A nanobody against a dATP/dGTP diphosphohydrolase domain

A tyrosine, offering both a broad ring and a hydrogen-bonding hydroxyl, stands out in the largely helical site considered here. It belongs to the target, a dATP/dGTP diphosphohydrolase N-terminal domain-containing protein, and the binder is a nanobody. Every structure and effect below comes from computer prediction rather than measurement.

Target sequence: MNNVDETLRQRGLRYGSYSDVSELTVELFGAISEKMEGRQEFEPYHIEALHMICNKIARAVCGDPMYADNWHDIAGYAKLVENEIEAAKV

Starting nanobody: DVQLVESGGGLVQPGGSLRLSCAYSGSSGIILTIDWYRQAPGKERELVAGIELPEIPPADSTNYADSVKGRFTISRDSAKNTVYLQMNSLKPEDTAVYYCNALVFLRGKLYHYWGQGTQVTVSS

Here is the predicted structure of the unmutated complex.
Amino acid sequence: MNNVDETLRQRGLRYGSYSDVSELTVELFGAISEKMEGRQEFEPYHIEALHMICNKIARAVCGDPMYADNWHDIAGYAKLVENEIEAAKV
Amino acid sequence: DVQLVESGGGLVQPGGSLRLSCAYSGSSGIILTIDWYRQAPGKERELVAGIELPEIPPADSTNYADSVKGRFTISRDSAKNTVYLQMNSLKPEDTAVYYCNALVFLRGKLYHYWGQGTQVTVSS
């Protein structure tokens, strides 16, 4: 395709380095998890989506903040939780 | 409690290929990621590749260290509770013990579980 996109991807500028993203993801989700301890029960879809949202935040922060797919994915995971909540209504 | 068992290591010539397996089992918690690490003698353990286990919807569910991009591919078979690391175009610097690690959420706490490792040796 074009060399600029390949260079950004190869150097991790679009997403950030794997180790930086992994570290920040765990720090963010770890803080969230700590606040859940001893509180109301959360469904698996809450936990899974929150973890993935943290991952996308980490990618945006550690990589290219103008890469729209990271922000699109955050909205997608939030929408998945909304859909699960609506589906749980009787 | 999650248990991890690595397999598939061995001796291979430069340019060769190996496929590692990480079989995971356990009764509780949500496994969020499976990551492969490697450690060469006298070196620190380093991230190699990882996969986000919750599937839907995965835009980018896999991650790779720069040193292995384009050569290694991580994948999973949920029916077998196994994550694979396909290693192609192997180089002597890929020689290490490879470990899998699971990040698990259980009742508001995060836990890391480690396998015992499998040796990969790339030598002519």
């Amino acid at each position: 395709m074009n060399n600029v996109d390949e260079t950004l991807r190869q150097r991790g500028l679009r997403y950030g380095s794997y180790s930086d993203v992994s570290e920040l993801t765990v720090e963010l989700f770890g803080a969230i998890s700590e606040k859940m301890e001893g509180r109301q029960e959360f469904e698996p879809y809450h936990i899974e989506a929150l973890h993935m949202i943290c991952n996308k935040i980490a990618r945006a922060v550690c990589g290219d903040p103008m890469y729209a797919d990271n922000w699109h994915d955050i909205a997608g995971y939030a929408k998945l939780v909304e859909n699960e909540i609506e589906a749980a209504k009787v | 409690d999650v248990q991890l068992v690595e397999s598939g290591g061995g001796l291979v010539q430069p340019g060769g290929s190996l496929r590692l397996s990480c079989a995971y089992s356990g009764s509780s918690g949500i496994i969020l990621t499976i990551d492969w690490y490697r450690q060469a003698p006298g070196k620190e353990r380093e991230l190699v590749a990882g996969i986000e286990l919750p599937e839907i919807p995965p835009a980018d569910s896999t991650n790779y260290a720069d040193s292995v991009k384009g050569r290694f591919t991580i994948s999973r078979d949920s029916a077998k509770n196994t994550v694979y690391l396909q290693m192609n175009s192997l180089k002597p610097e890929d020689t290490a013990v490879y470990y899998c690690n699971a990040l698990v959420f259980l009742r508001g706490k995060l836990y890391h579980y480690w396998g015992q490792g499998t040796q990969v040796t790339v030598s002519s």

Numbering runs sequentially along each chain, without an antibody scheme. The tyrosine is target Y18, which hydrogen bonds with binder D35 and the backbone of binder A49 and G50. All mutations are in the binder, and each variant is compared with the parent sequence, the best design so far.

Problem: What does I30→W in CDR1 do?

Solution: Predicted affinity decreases. Binder I30 rests against target P44 and I47, whereas the tryptophan variant cannot be placed reliably. The large indole may need more room than this patch offers.

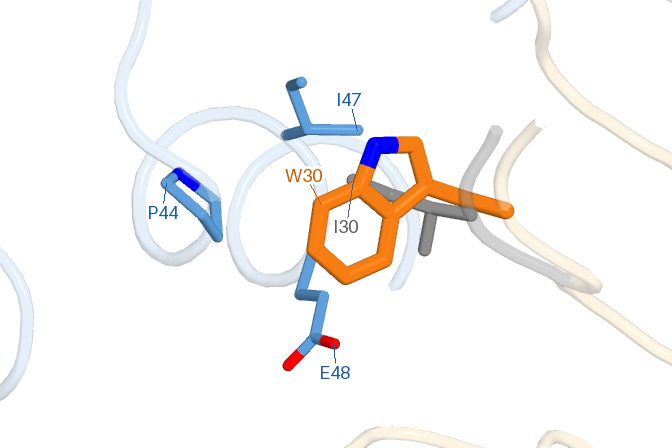
I30→W beside target P44, I47 and E48, with the old side chain gray, the new one orange and target residues blue. Throughout, dashed lines are the polar contacts of just the one model drawn; the discussion ignores those that don't recur across predictions.

Problem: How does H112→Y in CDR3 fare?

Solution: It increases predicted affinity and enters the parent sequence. The histidine has no consistent partner, while tyrosine just grazes target V26. A longer, less polar ring may suit that valine, although so light a touch is an incomplete explanation.

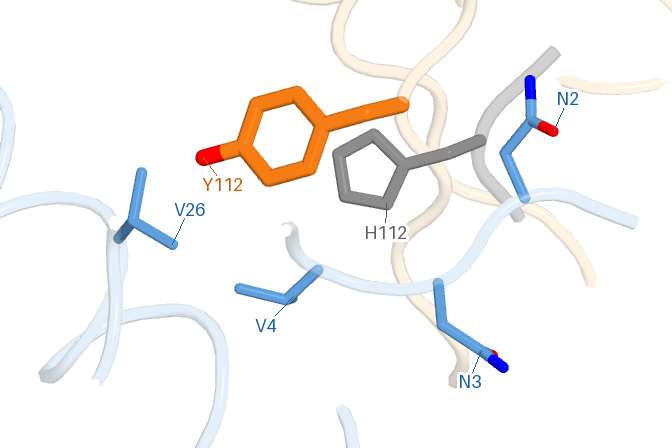
H112→Y with target N2, N3, V4 and V26.

Problem: What follows from pairing I30→M in CDR1 with L110→I in CDR3?

Solution: Predicted affinity decreases sharply. In the parent sequence, I30 meets target P44 and I47, and L110 meets target F29. The variant has no dependable docked structure. Both replacements stay hydrophobic, so shape may matter, but their effects cannot be separated.

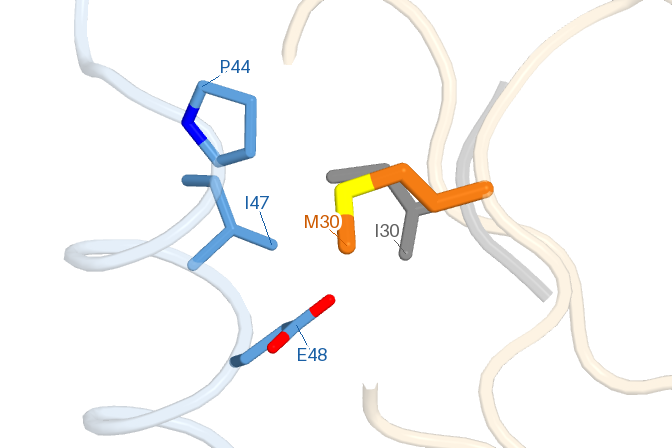
I30→M with target P44, I47 and E48.

Problem: What happens with E52→D in CDR2 and the reversal Y112→H?

Solution: The pair decreases predicted affinity. The shorter acid still lies against target M52, but histidine gives up the touch on target V26. Binder I56 loses target E48 and Y77, and binder K109 loses packing against target E37, while binder D66 gains target L8. Undoing the tyrosine plausibly contributes.

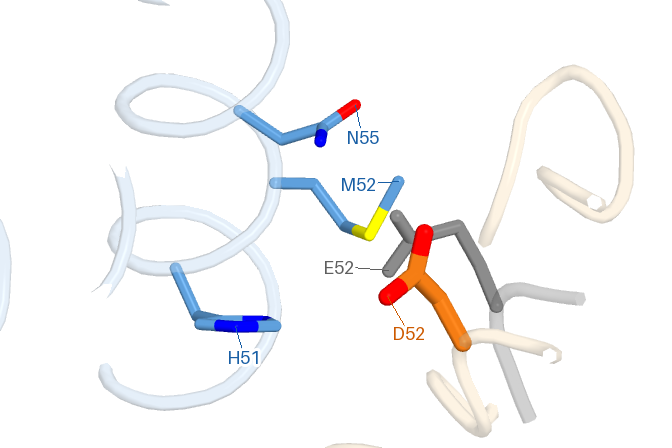
E52→D with target H51, M52 and N55.

Problem: How does L32→M in CDR1 compare?

Solution: There is a large decrease in predicted affinity. Binder L32 sits against the rings of target F29 and H51; with methionine, the binding arrangement is uncertain. A flexible, unbranched chain may fit those rings less well.

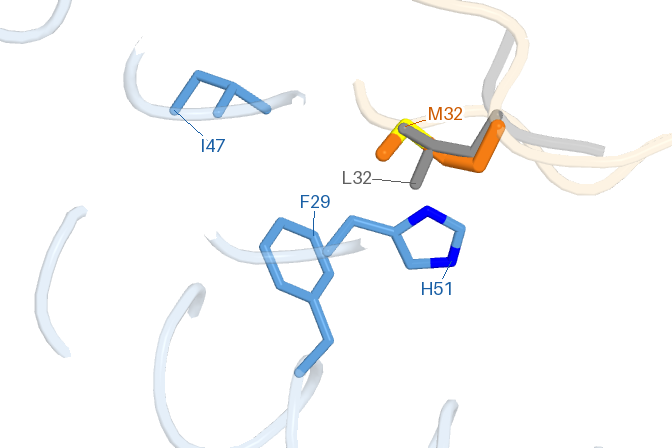
L32→M with target F29, I47 and H51.

Problem: What do E52→P and P58→I do together in CDR2?

Solution: Predicted affinity increases, and both join the parent sequence. Position 52 still contacts target M52 and position 58 still contacts target Y77, while binder K109 loses packing against target E37. These contacts do not explain the gain. Proline may suit methionine better than an acid does, and isoleucine offers tyrosine a hydrophobic surface, but neither is tested alone.

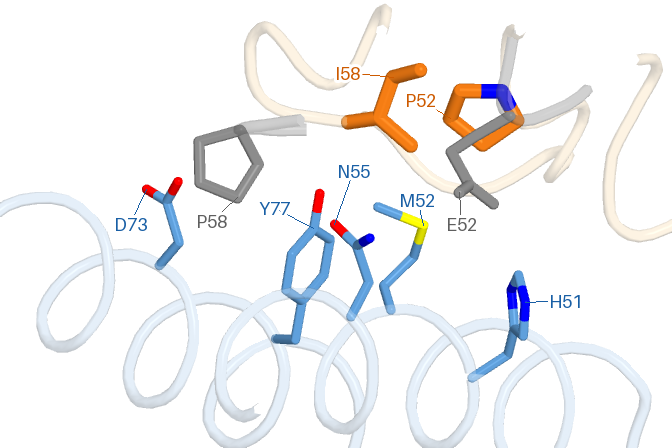
P58→I and E52→P with target H51, M52, N55, D73 and Y77.

Problem: What is the effect of F105→V in CDR3?

Solution: Predicted affinity decreases steeply. Phenylalanine spans target F29, S33, M36 and I47; valine reaches only F29. Binder L110 gains target G30, but binder A49 and E55 lose backbone hydrogen bonds to target Y18 and E48, and the salt bridge from binder K109 to target E37 disappears. Valine seems too small for this mostly hydrophobic patch.

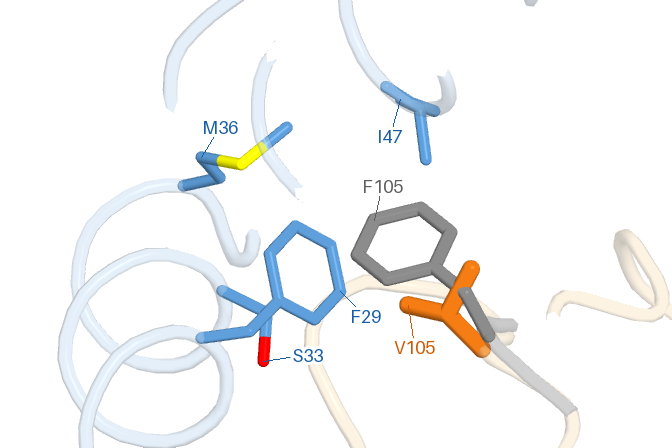
F105→V with target F29, S33, M36 and I47.

Problem: What about L32→I?

Solution: This brings a large decrease in predicted affinity. Leucine's packing against target F29 and H51 gives way to a complex that cannot be modelled with confidence. Isoleucine is the same size but branches nearer the backbone, which suggests that exact shape matters here.

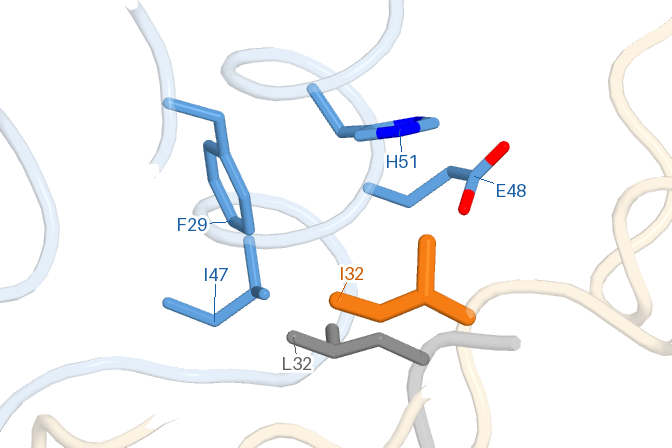
L32→I with target F29, I47, E48 and H51.

Problem: Where does T33→Y in CDR1 lead?

Solution: Predicted affinity decreases. Threonine only brushes target H51, while tyrosine presses against it, and binder I58 gains target D73. However, binder E55 loses its backbone hydrogen bond to target E48. The added bulk may shift the neighbouring loop.

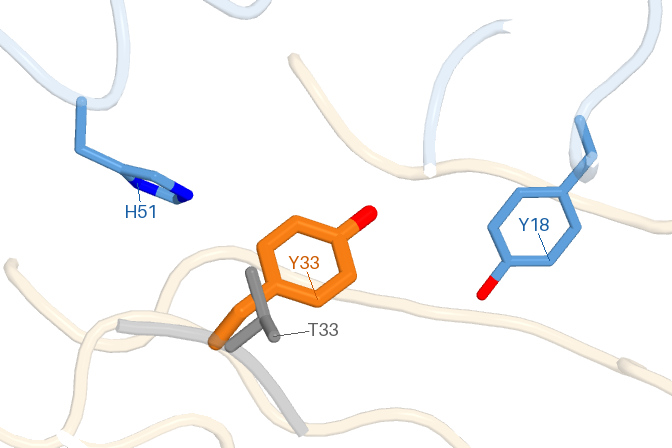
T33→Y with target Y18 and H51.

Problem: What results from L32→G together with R107→H and G108→S in CDR3?

Solution: The combination greatly decreases predicted affinity. In the parent sequence, L32 contacts target F29 and H51, R107 skims target E37, and the G108 backbone hydrogen bonds to target S33. No trustworthy complex emerges for the variant. Removing leucine's side chain is a plausible cause, though it is not isolated.

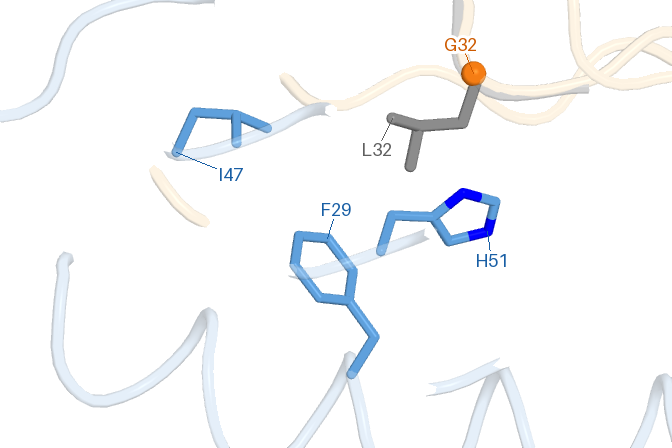
L32→G, with the variant overlaid on the earlier design's pose, near target F29, I47 and H51.

Problem: How do G108→D and L110→I fare together?

Solution: Predicted affinity decreases. Aspartate keeps the backbone bond to target S33 and adds contact with target M36, while isoleucine, like leucine, lies against target F29. The contacts leave the result unexplained, though the loop may prefer glycine's flexibility or leucine's shape.

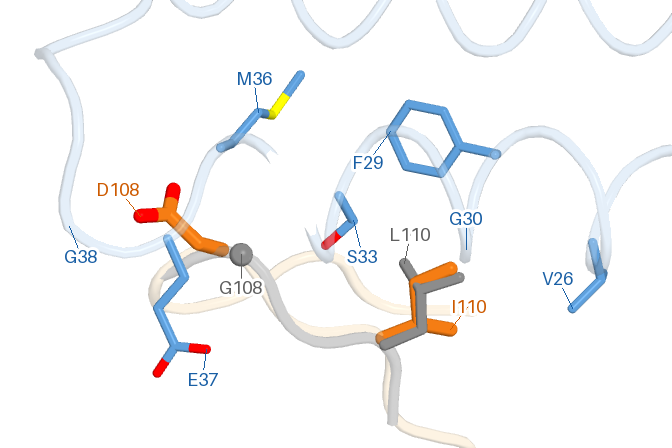
G108→D and L110→I with target V26, F29, G30, S33, M36 and E37.

Problem: What do F105→Y and Y112→K produce?

Solution: They produce a large decrease in predicted affinity. Y105 retains target F29, S33, M36 and I47, but K112 gives up target V26. Backbone bonds from binder E55 to target E48 and binder G108 to target S33 vanish, while binder I58 gains target D73. Either a hydroxyl in a greasy patch or the lost ring at 112 could be responsible.

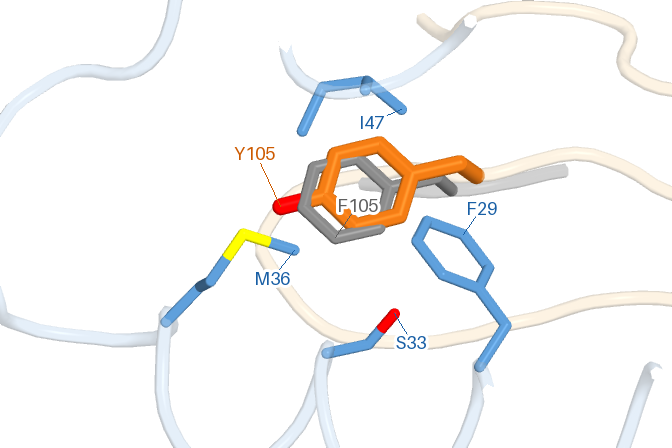
F105→Y with target F29, S33, M36 and I47.

Problem: What does L32→M do in the present parent sequence, which carries P52 and I58?

Solution: Again, predicted affinity decreases sharply. This time the complex can be modelled, and methionine keeps leucine's partners, target F29 and H51, while adding target I47. Reaching further evidently need not mean fitting better.

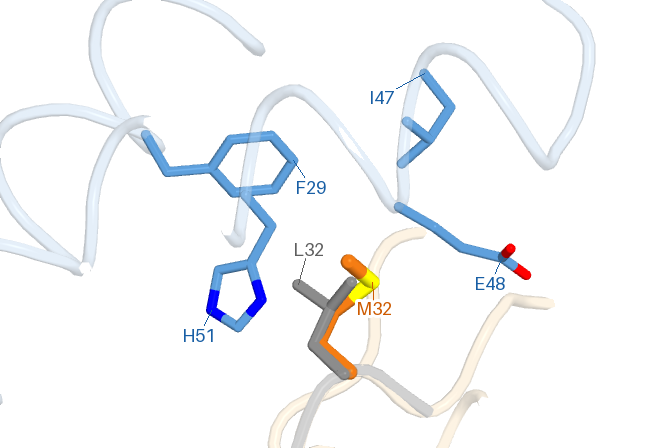
L32→M with target F29, I47, E48 and H51.

Problem: What comes of T33→E in CDR1 with E55→R and A59→H in CDR2?

Solution: Predicted affinity increases, and all three pass into the parent sequence. E33 lightly touches target Y18 as well as H51. R55 keeps the backbone bond to target E48 while removing a negative charge beside that acid. H59 trades alanine's backbone bond to target Y77 for packing against target D69, H72 and D73, with a hydrogen bond to D73. Binder I58 also gains D73. Reduced repulsion and the polar histidine are both plausible contributors, but neither is isolated.

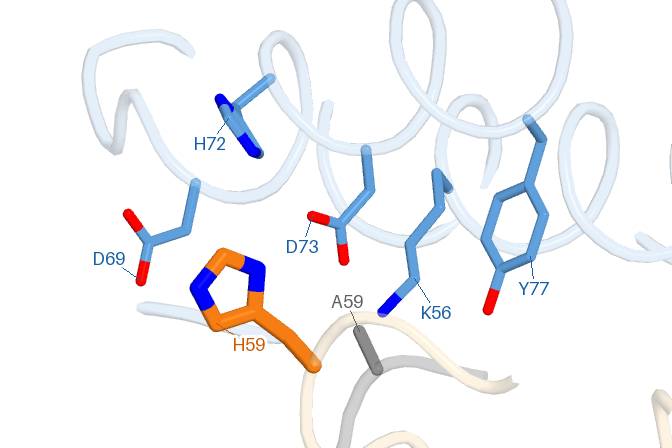
A59→H with target K56, D69, H72, D73 and Y77.

Problem: How does I58→F fare alongside the reversals H59→A and Y112→H?

Solution: The decrease in predicted affinity is large. F58 keeps target D73, G76 and Y77 but exchanges L80 for H72. Alanine only skims target D73 and Y77, giving up histidine's packing and hydrogen bond, and H112 loses target V26. With three positions changed, the cost cannot be assigned to one.

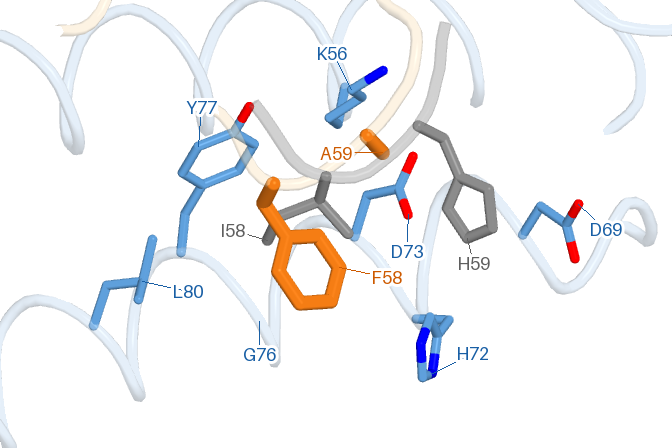
I58→F and H59→A with target K56, D69, H72, D73, G76, Y77 and L80.

Problem: What happens with L32→F and L110→M?

Solution: Predicted affinity decreases. F32 adds target I47 to F29 and H51, M110 adds target V26 to F29, and binder R55 forms a salt bridge with target E48. Yet binder F105 loses target M36, G108 loses its bond to target S33, and K109 loses its salt bridge to target E37. The larger or longer side chains may displace CDR3.

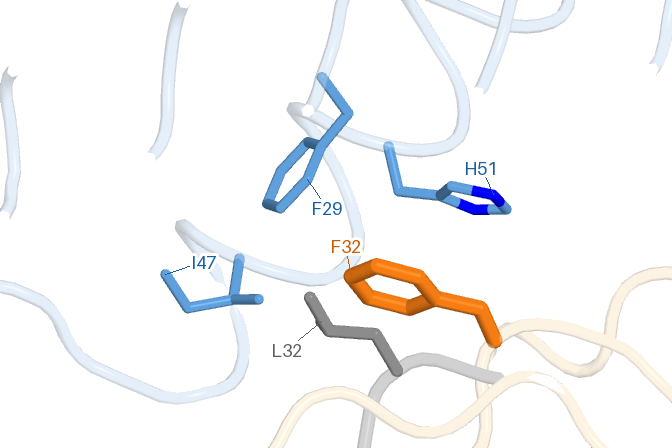
L32→F with target F29, I47 and H51.

Problem: What is the effect of I30→M with G50→V in CDR2?

Solution: Together they decrease predicted affinity. M30 adds target E48 to P44 and I47. V50 merely grazes target S22, and the hydrogen bonds from binder positions 35, 49 and 50 to target Y18 all disappear. Binder I58 loses target L80, while binder Y37 and E44 gain target R11 and R14, respectively. Valine may crowd the space that glycine leaves for Y18, though methionine could also contribute.

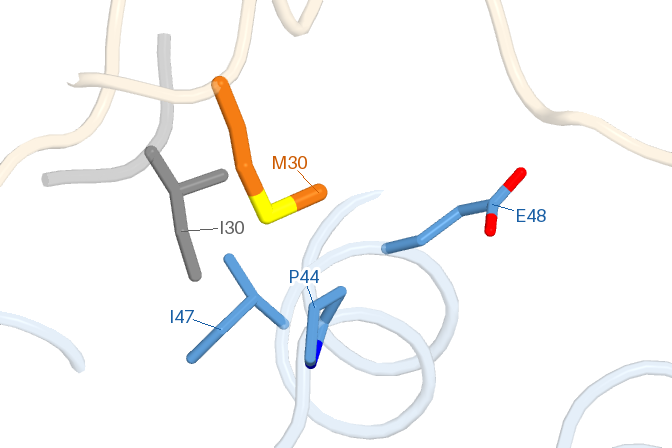
I30→M with target P44, I47 and E48.

The best design carries T33→E, E52→P, E55→R, P58→I, A59→H and H112→Y. Its modelled interface is confident, and its predicted affinity is far above that of the starting nanobody.

Final sequence: DVQLVESGGGLVQPGGSLRLSCAYSGSSGIILEIDWYRQAPGKERELVAGIPLPRIPIHDSTNYADSVKGRFTISRDSAKNTVYLQMNSLKPEDTAVYYCNALVFLRGKLYYYWGQGTQVTVSS

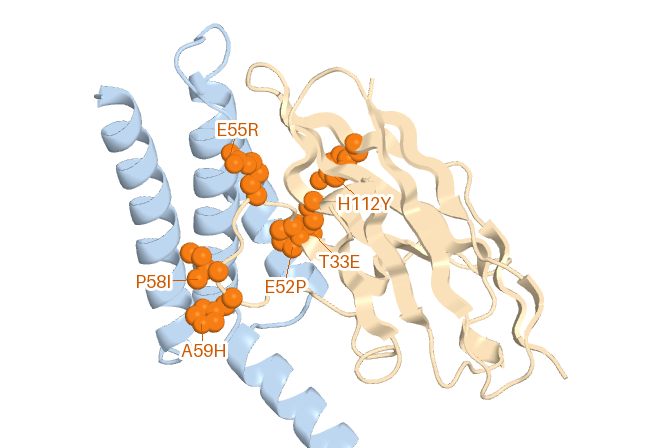
The final complex, with the target pale blue, the binder pale orange and side chains that differ from the start as orange spheres.

Against this target, the predictions favor closely fitted hydrophobic side chains on the surface around target F29, I47 and H51: binder I30, L32, F105 and L110. Leucine at 32 and phenylalanine at 105 have the clearest support, and tyrosine is preferred to histidine at 112. Around target Y18, the favored designs keep binder D35 and a glycine at 50. They also keep binder G108 beside target S33 and K109 opposite target E37.

In CDR2, the predictions favor a combination: proline at 52 against target M52, arginine instead of an acid at 55 near target E48, isoleucine at 58 against target Y77 and L80, and histidine at 59 bonding to target D73. They argue against reshaping L32, shrinking F105, adding a bulky ring at 30 or 33, and gaining contacts at the expense of existing hydrogen bonds.